# Mutating an antibody Fv against the RNA-binding protein KhpA

A surface that mixes acidic, basic and nonpolar groups poses a problem of placement: a binder must cover the nonpolar parts without setting like charges together. The site studied here, formed by helices and loops of KhpA from Candidatus Levybacteria, was such a surface. All structures were computed, and every change in binding reflects a model's assessment of the interface rather than a measurement.

Target sequence: MKDKLVTLVKSIVEQEDKVEVEESSEGGVVNLTIKVDPEEIGKVIGKGGKVIKSLRNVMKIAAMKQNIKVFVNLAENPQ

Starting Fv: VH: QVQLVQSGAELKKPGASVKLSCKASGYTFTDHSISWVKQATGQGLEWIGEIYPRSGRTYYNEKFKGRATLTADKSTSTAYMELRSLRSEDSAVYFCARLPGRPDSHIWGTGTTVTVSS VL: DIQMTQSPSSLSASVGDRVTITCKASDHLYKLLAWYQQKPGQAPRLLISGASTLATGVPSRFSGSGTGKDYTLTISSLQPEDFATYYCQQYLSKPYTFGGGTKVEIK

This is the structural model for those sequences.
Amino acid sequence: MKDKLVTLVKSIVEQEDKVEVEESSEGGVVNLTIKVDPEEIGKVIGKGGKVIKSLRNVMKIAAMKQNIKVFVNLAENPQ
Amino acid sequence: QVQLVQSGAELKKPGASVKLSCKASGYTFTDHSISWVKQATGQGLEWIGEIYPRSGRTYYNEKFKGRATLTADKSTSTAYMELRSLRSEDSAVYFCARLPGRPDSHIWGTGTTVTVSS
Amino acid sequence: DIQMTQSPSSLSASVGDRVTITCKASDHLYKLLAWYQQKPGQAPRLLISGASTLATGVPSRFSGSGTGKDYTLTISSLQPEDFATYYCQQYLSKPYTFGGGTKVEIK
């Protein structure tokens, strides 16, 4: 899950070396938190949230194949 | 310490071109994009475009219709904006800036006044 | 393009007053909004990024709030040095766009 999301986010941003995904699991639920260069957070969200929604949909489909539940988030305090 | 120092004022005739420079210091030049912003006298701010110095990749506001060209020289830590086919409405102050995403490392350049007159 | 509607376009206030400036975006910004101060003859200065994060060296009397499409800059106690024009800017989607500005006049 984590590596797939890293690959997708790296294809969206210019500063690929600053892409990180933190994974945490609890009770069959996987939380993935995207971190990117703060000046590129807008690229990951997209107008109307279209990019982040697409990332969530792709990861949801991948998670279904493994019978797990996944949530994709952006880091809340970009610094 | 972080600075964007811009080239001096320019006086141009309609139809000419101008190339403005923006020298960065105090940070790793390839770690941040550089935006260019126009401010005509007594008017608001208008984003022209940006360049990513690491790759040279650019993004432009459609309003500038390919008349603006952004480049960067990594060896001198200098960004450039060339504006072609100048018109009187291009008379403005032009800023280079690292636009927000980092509250502790934003910076605007000193600005370059461009005057286009016959 | 995301349109930024800033109000008021100008205001007069006394030293010590609480001043509020608003920006409305034509689309959700997900808090990707900045506030700038510009004094005559100078480049803009960042006050706030991420809707509410105060920039380094900016006095604590400045604060930002908002979510979705509606954002606010507040100066809790206006000082003489706060005479300036203030701009909001969205950085969610290119082209980045600015509000039309609010000129704050003292007295």

Residues are numbered sequentially along each chain, not by an antibody scheme. Binder residues are marked VH or VL, and unmarked residues belong to the target. Each candidate was made from, and compared with, the best design so far.

## VH Arg102Gly + VL Ser93Asp

The VH Arg102Gly + VL Ser93Asp candidate was predicted to bind about as well as the starting design, which was retained. In CDR-H3, glycine gave up the arginine's packing on Pro38, while in CDR-L3, aspartate settled against Lys47, which serine had only grazed. The effects may have cancelled, or both may have been small.

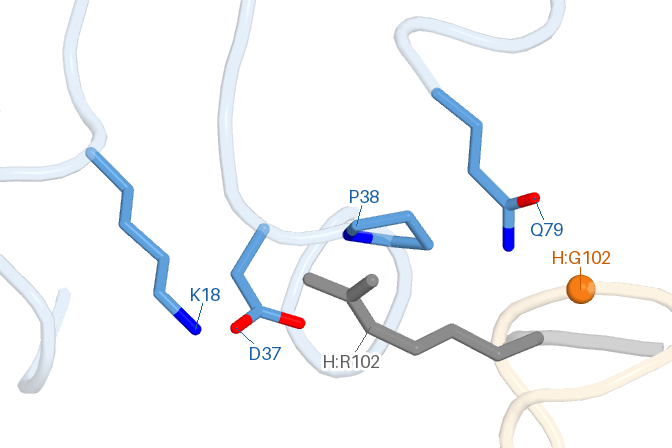
VH Arg102Gly near Pro38 and Gln79, with the old side chain gray, the new one orange and target residues blue. The close-ups each come from a single predicted structure, whose polar contacts are dashed; a bond that most other predictions lack is treated as absent in the text.

## VL Leu32Ser + VL Leu92Val

For VL Leu32Ser + VL Leu92Val, the modelled interface was far worse. The leucines, in CDR-L1 and CDR-L3, had packed on the helical Ile41 and Ile45, respectively. The candidate could not be placed reliably, perhaps because shorter side chains left this nonpolar patch uncovered.

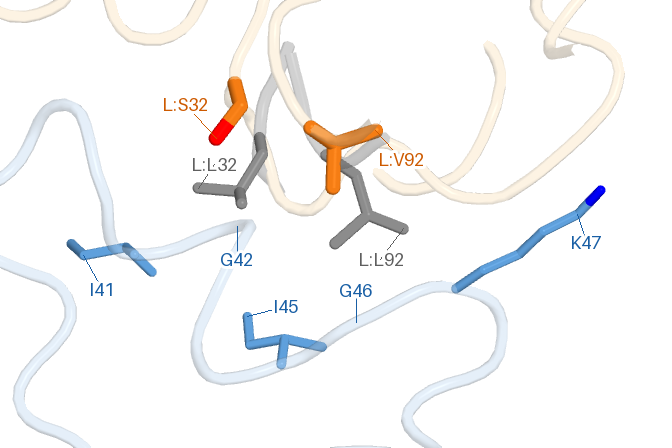
VL Leu32Ser + VL Leu92Val near Ile41 and Ile45.

## VH Pro100Lys + VL Tyr30Phe

VH Pro100Lys + VL Tyr30Phe improved the predicted affinity, and both mutations were carried forward. Proline had made no steady contact, whereas lysine packed on Glu39, and VH Arg98 gained a salt bridge to that glutamate. Phenylalanine kept tyrosine's packing on Ile45 and Gly49 and added Gly48. Hydrogen bonds from VH Ser33 to Glu39 and from the VH Asp31 backbone to Lys18 were lost. Added positive charge around Glu39 plausibly outweighed these losses, although neither mutation was isolated.

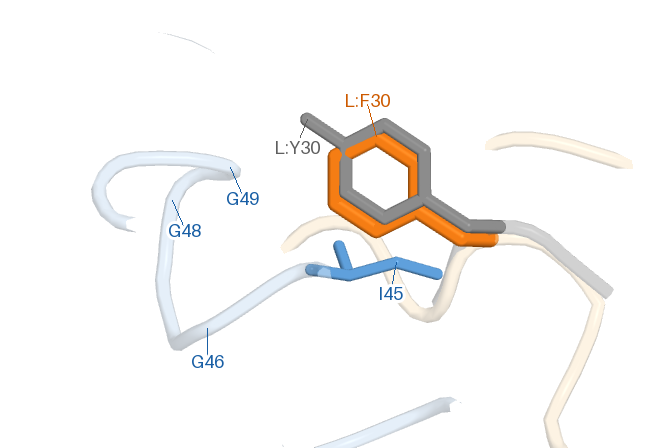
VL Tyr30Phe near Ile45, Gly48 and Gly49.

## VH His32Asn + VH Lys100Arg

Once VH His32Asn + VH Lys100Arg was introduced, the computed interaction was severely undermined. Both original residues had packed on Glu39, and the CDR-H1 histidine had also hydrogen-bonded to it. No dependable pose emerged despite the conserved charge, suggesting that shape mattered around this glutamate.

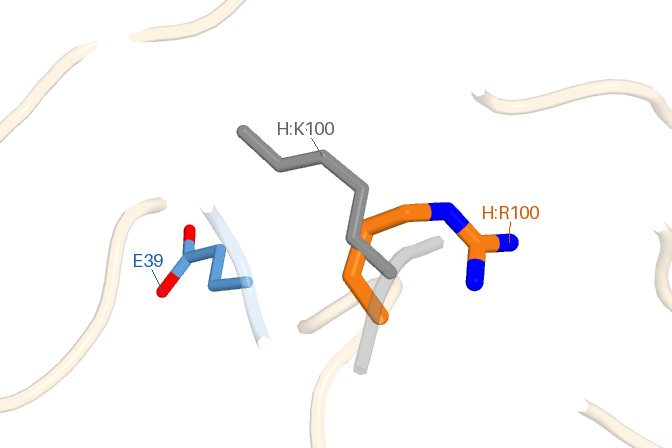
VH Lys100Arg near Glu39.

## VL Phe30Ile + VL Ser93Tyr

VL Phe30Ile + VL Ser93Tyr left the predicted affinity much lower. Phenylalanine had covered Ile45, Gly48 and Gly49, while serine had only brushed Lys47. A branched side chain may have fitted poorly against the glycines, or tyrosine may have crowded the loop; the pose was too uncertain to tell.

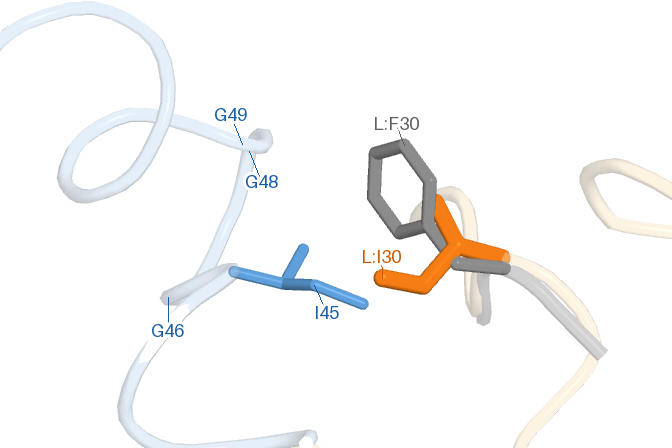
VL Phe30Ile near Ile45, Gly48 and Gly49, overlaid on the earlier design's pose.

## VL Leu32Pro + VL Leu92Trp

According to the model, VL Leu32Pro + VL Leu92Trp sharply lowered affinity. The leucines' packing on Ile41, Gly42 and Ile45 gave way to an unresolved binding mode. Proline could have distorted CDR-L1, and tryptophan may have been too bulky beside the helix.

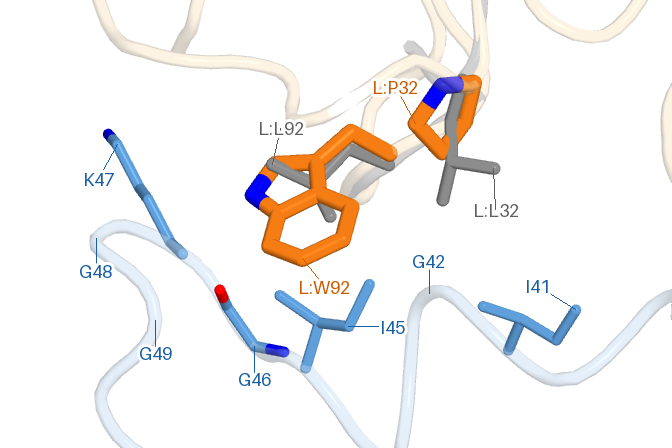
VL Leu32Pro + VL Leu92Trp near Ile41, Gly42 and Ile45, overlaid on the earlier design's pose.

## VH Tyr52His + VH Arg102Lys

The VH Tyr52His + VH Arg102Lys candidate was predicted to bind far worse. The CDR-H2 tyrosine had packed on Glu14 and hydrogen-bonded to Lys43; the arginine had lain against Pro38 and Gln79, bonding to the latter's backbone. Both replacements had less reach, but without a credible pose the cause remained open.

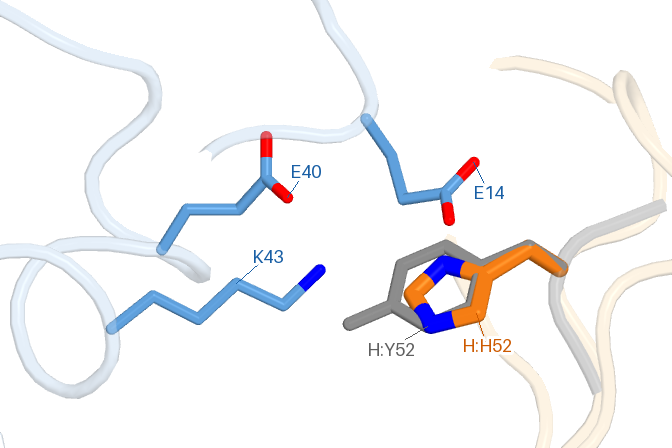
VH Tyr52His near Glu14 and Lys43, overlaid on the earlier design's pose.

## VH Arg98Glu + VH Ser105Thr

With VH Arg98Glu + VH Ser105Thr, the computed interface was much poorer. The salt bridge to Glu39 became a close approach of two negative charges, and threonine lost serine's marginal contact with the same residue. VH Ser33 regained its backbone hydrogen bond to Glu39, but charge repulsion probably dominated.

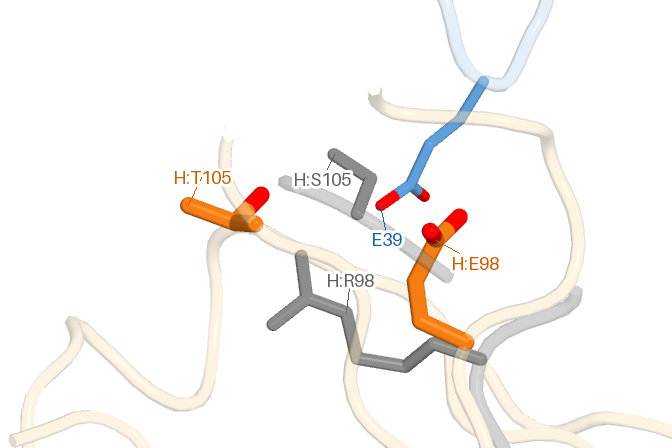
VH Arg98Glu + VH Ser105Thr near Glu39.

## VH Thr30Ser + VL Leu92Tyr

VH Thr30Ser + VL Leu92Tyr greatly compromised the predicted affinity, leaving no trustworthy pose. The threonine had bonded to Gln15 through its backbone, which serine could in principle also do. Replacing the leucine on Gly42 and Ile45 was therefore the likelier cause, consistent with the valine and tryptophan candidates.

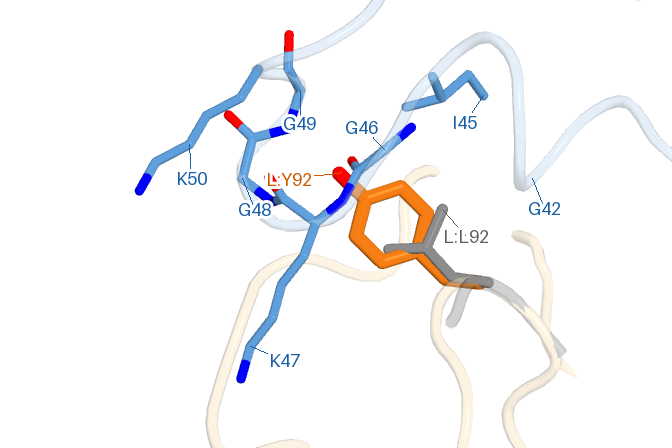
VL Leu92Tyr near Gly42 and Ile45, overlaid on the earlier design's pose.

## VH Arg54Met + VH Arg102Phe

After VH Arg54Met + VH Arg102Phe, the modelled interaction was far weaker and its geometry uncertain. VH Arg54, in CDR-H2, had formed a hydrogen bond to Gln15 and a salt bridge to Asp17, while VH Arg102 had engaged Pro38 and Gln79. Nonpolar replacements presumably could not supply the arginines' polar interactions.

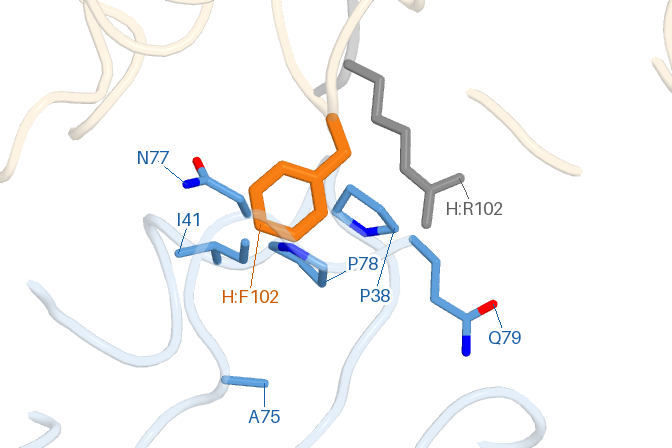
VH Arg102Phe near Pro38 and Gln79, overlaid on the earlier design's pose.

## VH His32Val + VH Arg54His

VH His32Val + VH Arg54His left the expected affinity much lower, and the model settled on no clear pose. Valine could not reproduce histidine's hydrogen bond to Glu39, and the short, mostly neutral histidine was a poor substitute for arginine at Gln15 and Asp17. Either loss might have been responsible.

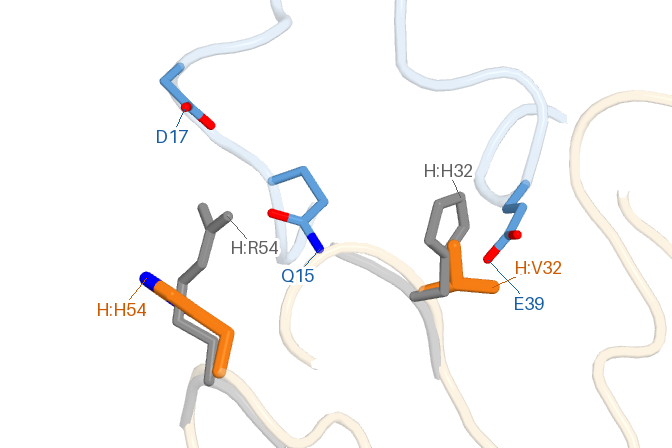
VH His32Val + VH Arg54His near Gln15, Asp17 and Glu39, overlaid on the earlier design's pose.

## VH Tyr52Leu + VH Lys100Ser

In the model, VH Tyr52Leu + VH Lys100Ser lowered affinity. Leucine lost the hydrogen bond to Lys43 and scarcely reached Glu14, while serine only skimmed Glu39, where lysine had packed. The salt bridge from VH Arg54 to Asp17 also disappeared. A restored backbone bond from VH Ser33 to Glu39 apparently did not compensate.

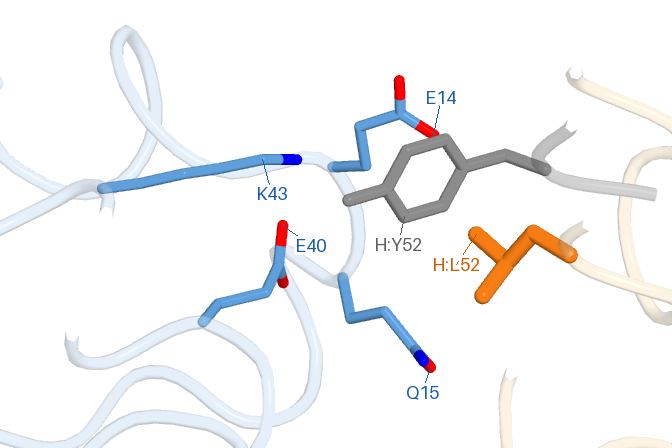
VH Tyr52Leu near Glu14 and Lys43.

## VH Asp31Arg + VL Lys94Thr

The VH Asp31Arg + VL Lys94Thr candidate was predicted to bind better and became the best design so far. In CDR-H1, arginine kept the backbone bond to Gln15 and added a further hydrogen bond to it and a salt bridge to Asp17, despite approaching the like-charged Lys18. Threonine made no steady contact but removed a positive charge from beside Lys43, on which VH Tyr52 now packed. Both the new pairing and the relieved repulsion may have helped.

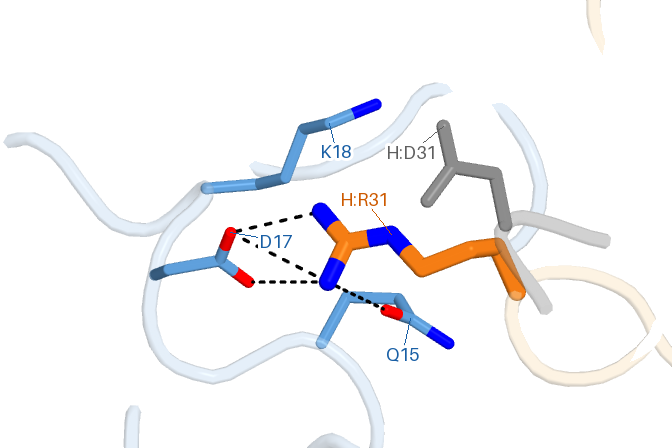
VH Asp31Arg near Gln15, Asp17 and Lys18.

## VL Ala55Gln + VL Ser93Asp

For VL Ala55Gln + VL Ser93Asp, the predicted interface was worse. Neither residue at VL 55, in CDR-L2, engaged the target steadily, and aspartate again packed on Lys47 where serine had hardly touched it. These contacts did not explain the decline.

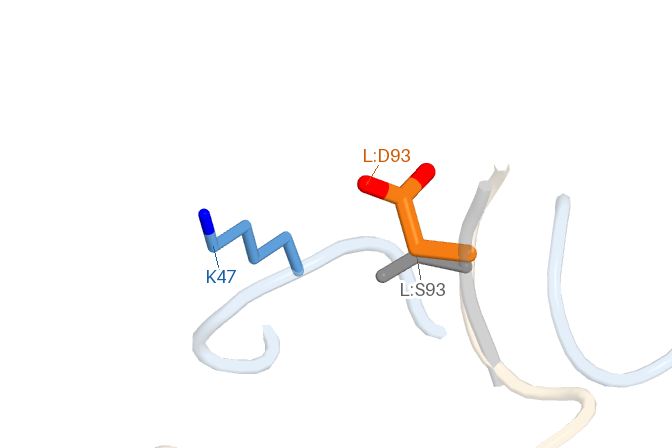
VL Ser93Asp near Lys47.

## VH Lys100Pro + VH Arg102Gly

VH Lys100Pro + VH Arg102Gly reduced the computed affinity. Packing on Glu39, Pro38 and Gln79 dwindled to glancing contact or vanished, and both the VH Arg98 salt bridge and the packing of VH Tyr52 on Lys43 were lost. VH Arg31 gained contact with Lys18, and VH Ser33 with Glu39. The salt bridge had arrived with VH Lys100, which may therefore have supported it, although it had survived serine there.

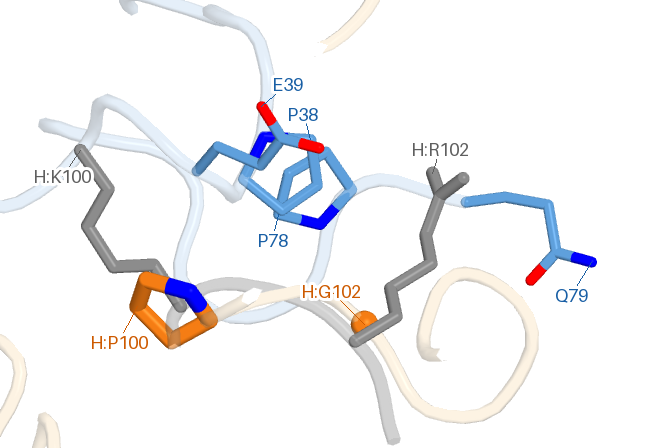
VH Lys100Pro + VH Arg102Gly near Pro38, Glu39 and Gln79.

## VH Arg31Glu + VL Phe30Glu

With VH Arg31Glu + VL Phe30Glu, the modelled interaction was roughly preserved, and the best design so far stood. VH Glu31 kept only the backbone bond to Gln15 and traded the salt bridge to Asp17 for one to Lys18, while VH Thr30 gained a backbone bond to Gln15. VL Glu30 still packed on Ile45 but left Gly49. Adjacent acidic and basic target residues apparently allowed either charge at VH 31.

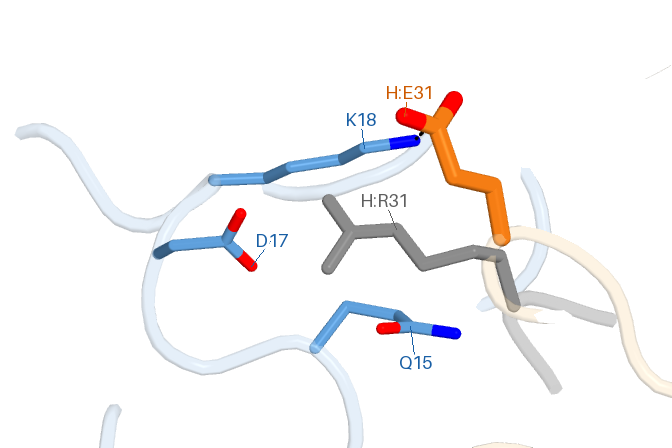
VH Arg31Glu near Gln15, Asp17 and Lys18.

## VH Arg102Gly + VL Tyr96Ala

VH Arg102Gly + VL Tyr96Ala left the predicted affinity lower. Glycine gave up the packing on Pro38 and Gln79 and merely grazed Pro78. Neither residue at VL 96 held a steady target contact, although removing the ring could have loosened the binding loops indirectly.

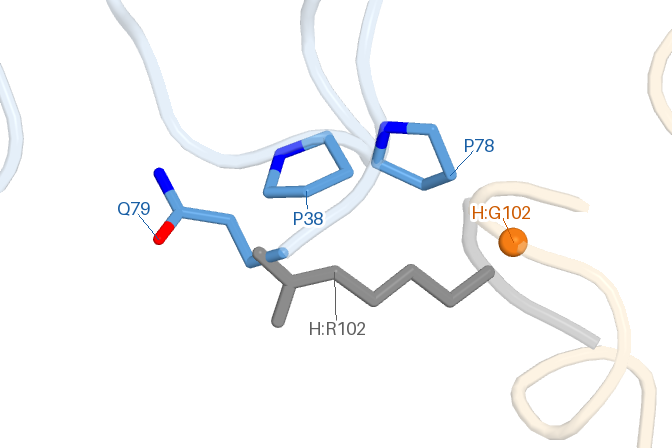
VH Arg102Gly near Pro38, Pro78 and Gln79.

## VH Arg31Asp + VH Arg102Gly

By the model's estimate, VH Arg31Asp + VH Arg102Gly lowered affinity. Aspartate retained only the backbone bond to Gln15 and, perhaps being shorter than glutamate, formed no salt bridge. Glycine lost steady contact altogether, and VH Tyr52 stopped packing on Lys43. A backbone bond gained from VH Thr30 to Gln15 seemingly did not offset these losses.

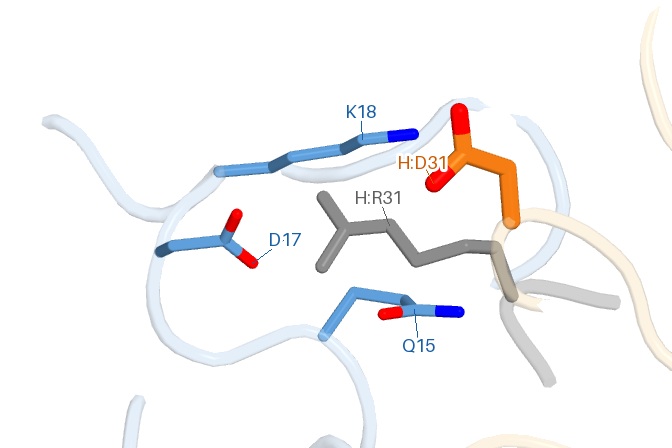
VH Arg31Asp near Gln15, Asp17 and Lys18.

## Final design and requirements of the site

The best design overall carried VH Asp31Arg + VH Pro100Lys + VL Tyr30Phe + VL Lys94Thr. It was predicted to bind far better than the starting Fv, with moderate confidence in the interface.

Final Fv: VH: QVQLVQSGAELKKPGASVKLSCKASGYTFTRHSISWVKQATGQGLEWIGEIYPRSGRTYYNEKFKGRATLTADKSTSTAYMELRSLRSEDSAVYFCARLKGRPDSHIWGTGTTVTVSS VL: DIQMTQSPSSLSASVGDRVTITCKASDHLFKLLAWYQQKPGQAPRLLISGASTLATGVPSRFSGSGTGKDYTLTISSLQPEDFATYYCQQYLSTPYTFGGGTKVEIK

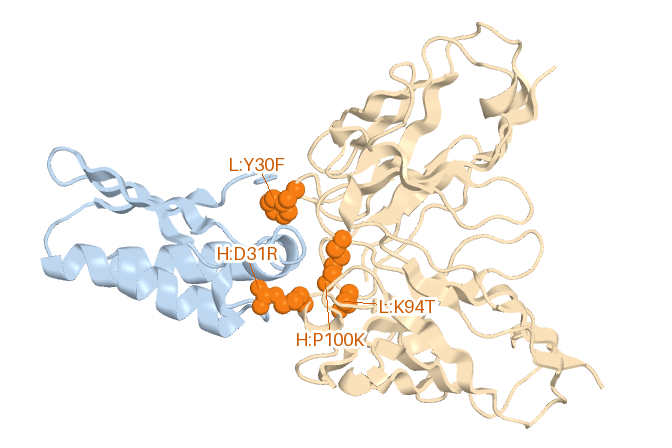
The final complex, with the target pale blue, the binder pale orange and side chains differing from the start as orange spheres.

Because mutations came in pairs, preferences at single positions remained inferences. Around Glu39, the predictions favored VH His32 for hydrogen bonding and the positive VH Arg98 and VH Lys100. Glu14 was met by the polar VH Ser55 and VH Arg57, and by VH Tyr52, whose ring and hydroxyl also served Lys43. A long charged side chain suited VH 31, and arginine at VH 102 covered Pro38 and Gln79. On the light chain, leucines at VL 32 and VL 92 fitted Ile41, Gly42 and Ile45, whereas VL 30 accepted tyrosine, phenylalanine or glutamate against Ile45.

The predictions argued against negative charge facing Glu39, positive charge at VL 94 beside Lys43, resizing the two leucines and shortening the heavy-chain side chains that reached the target. Replacing VH Arg54 was also disfavored, although it was not among the final design's contacts.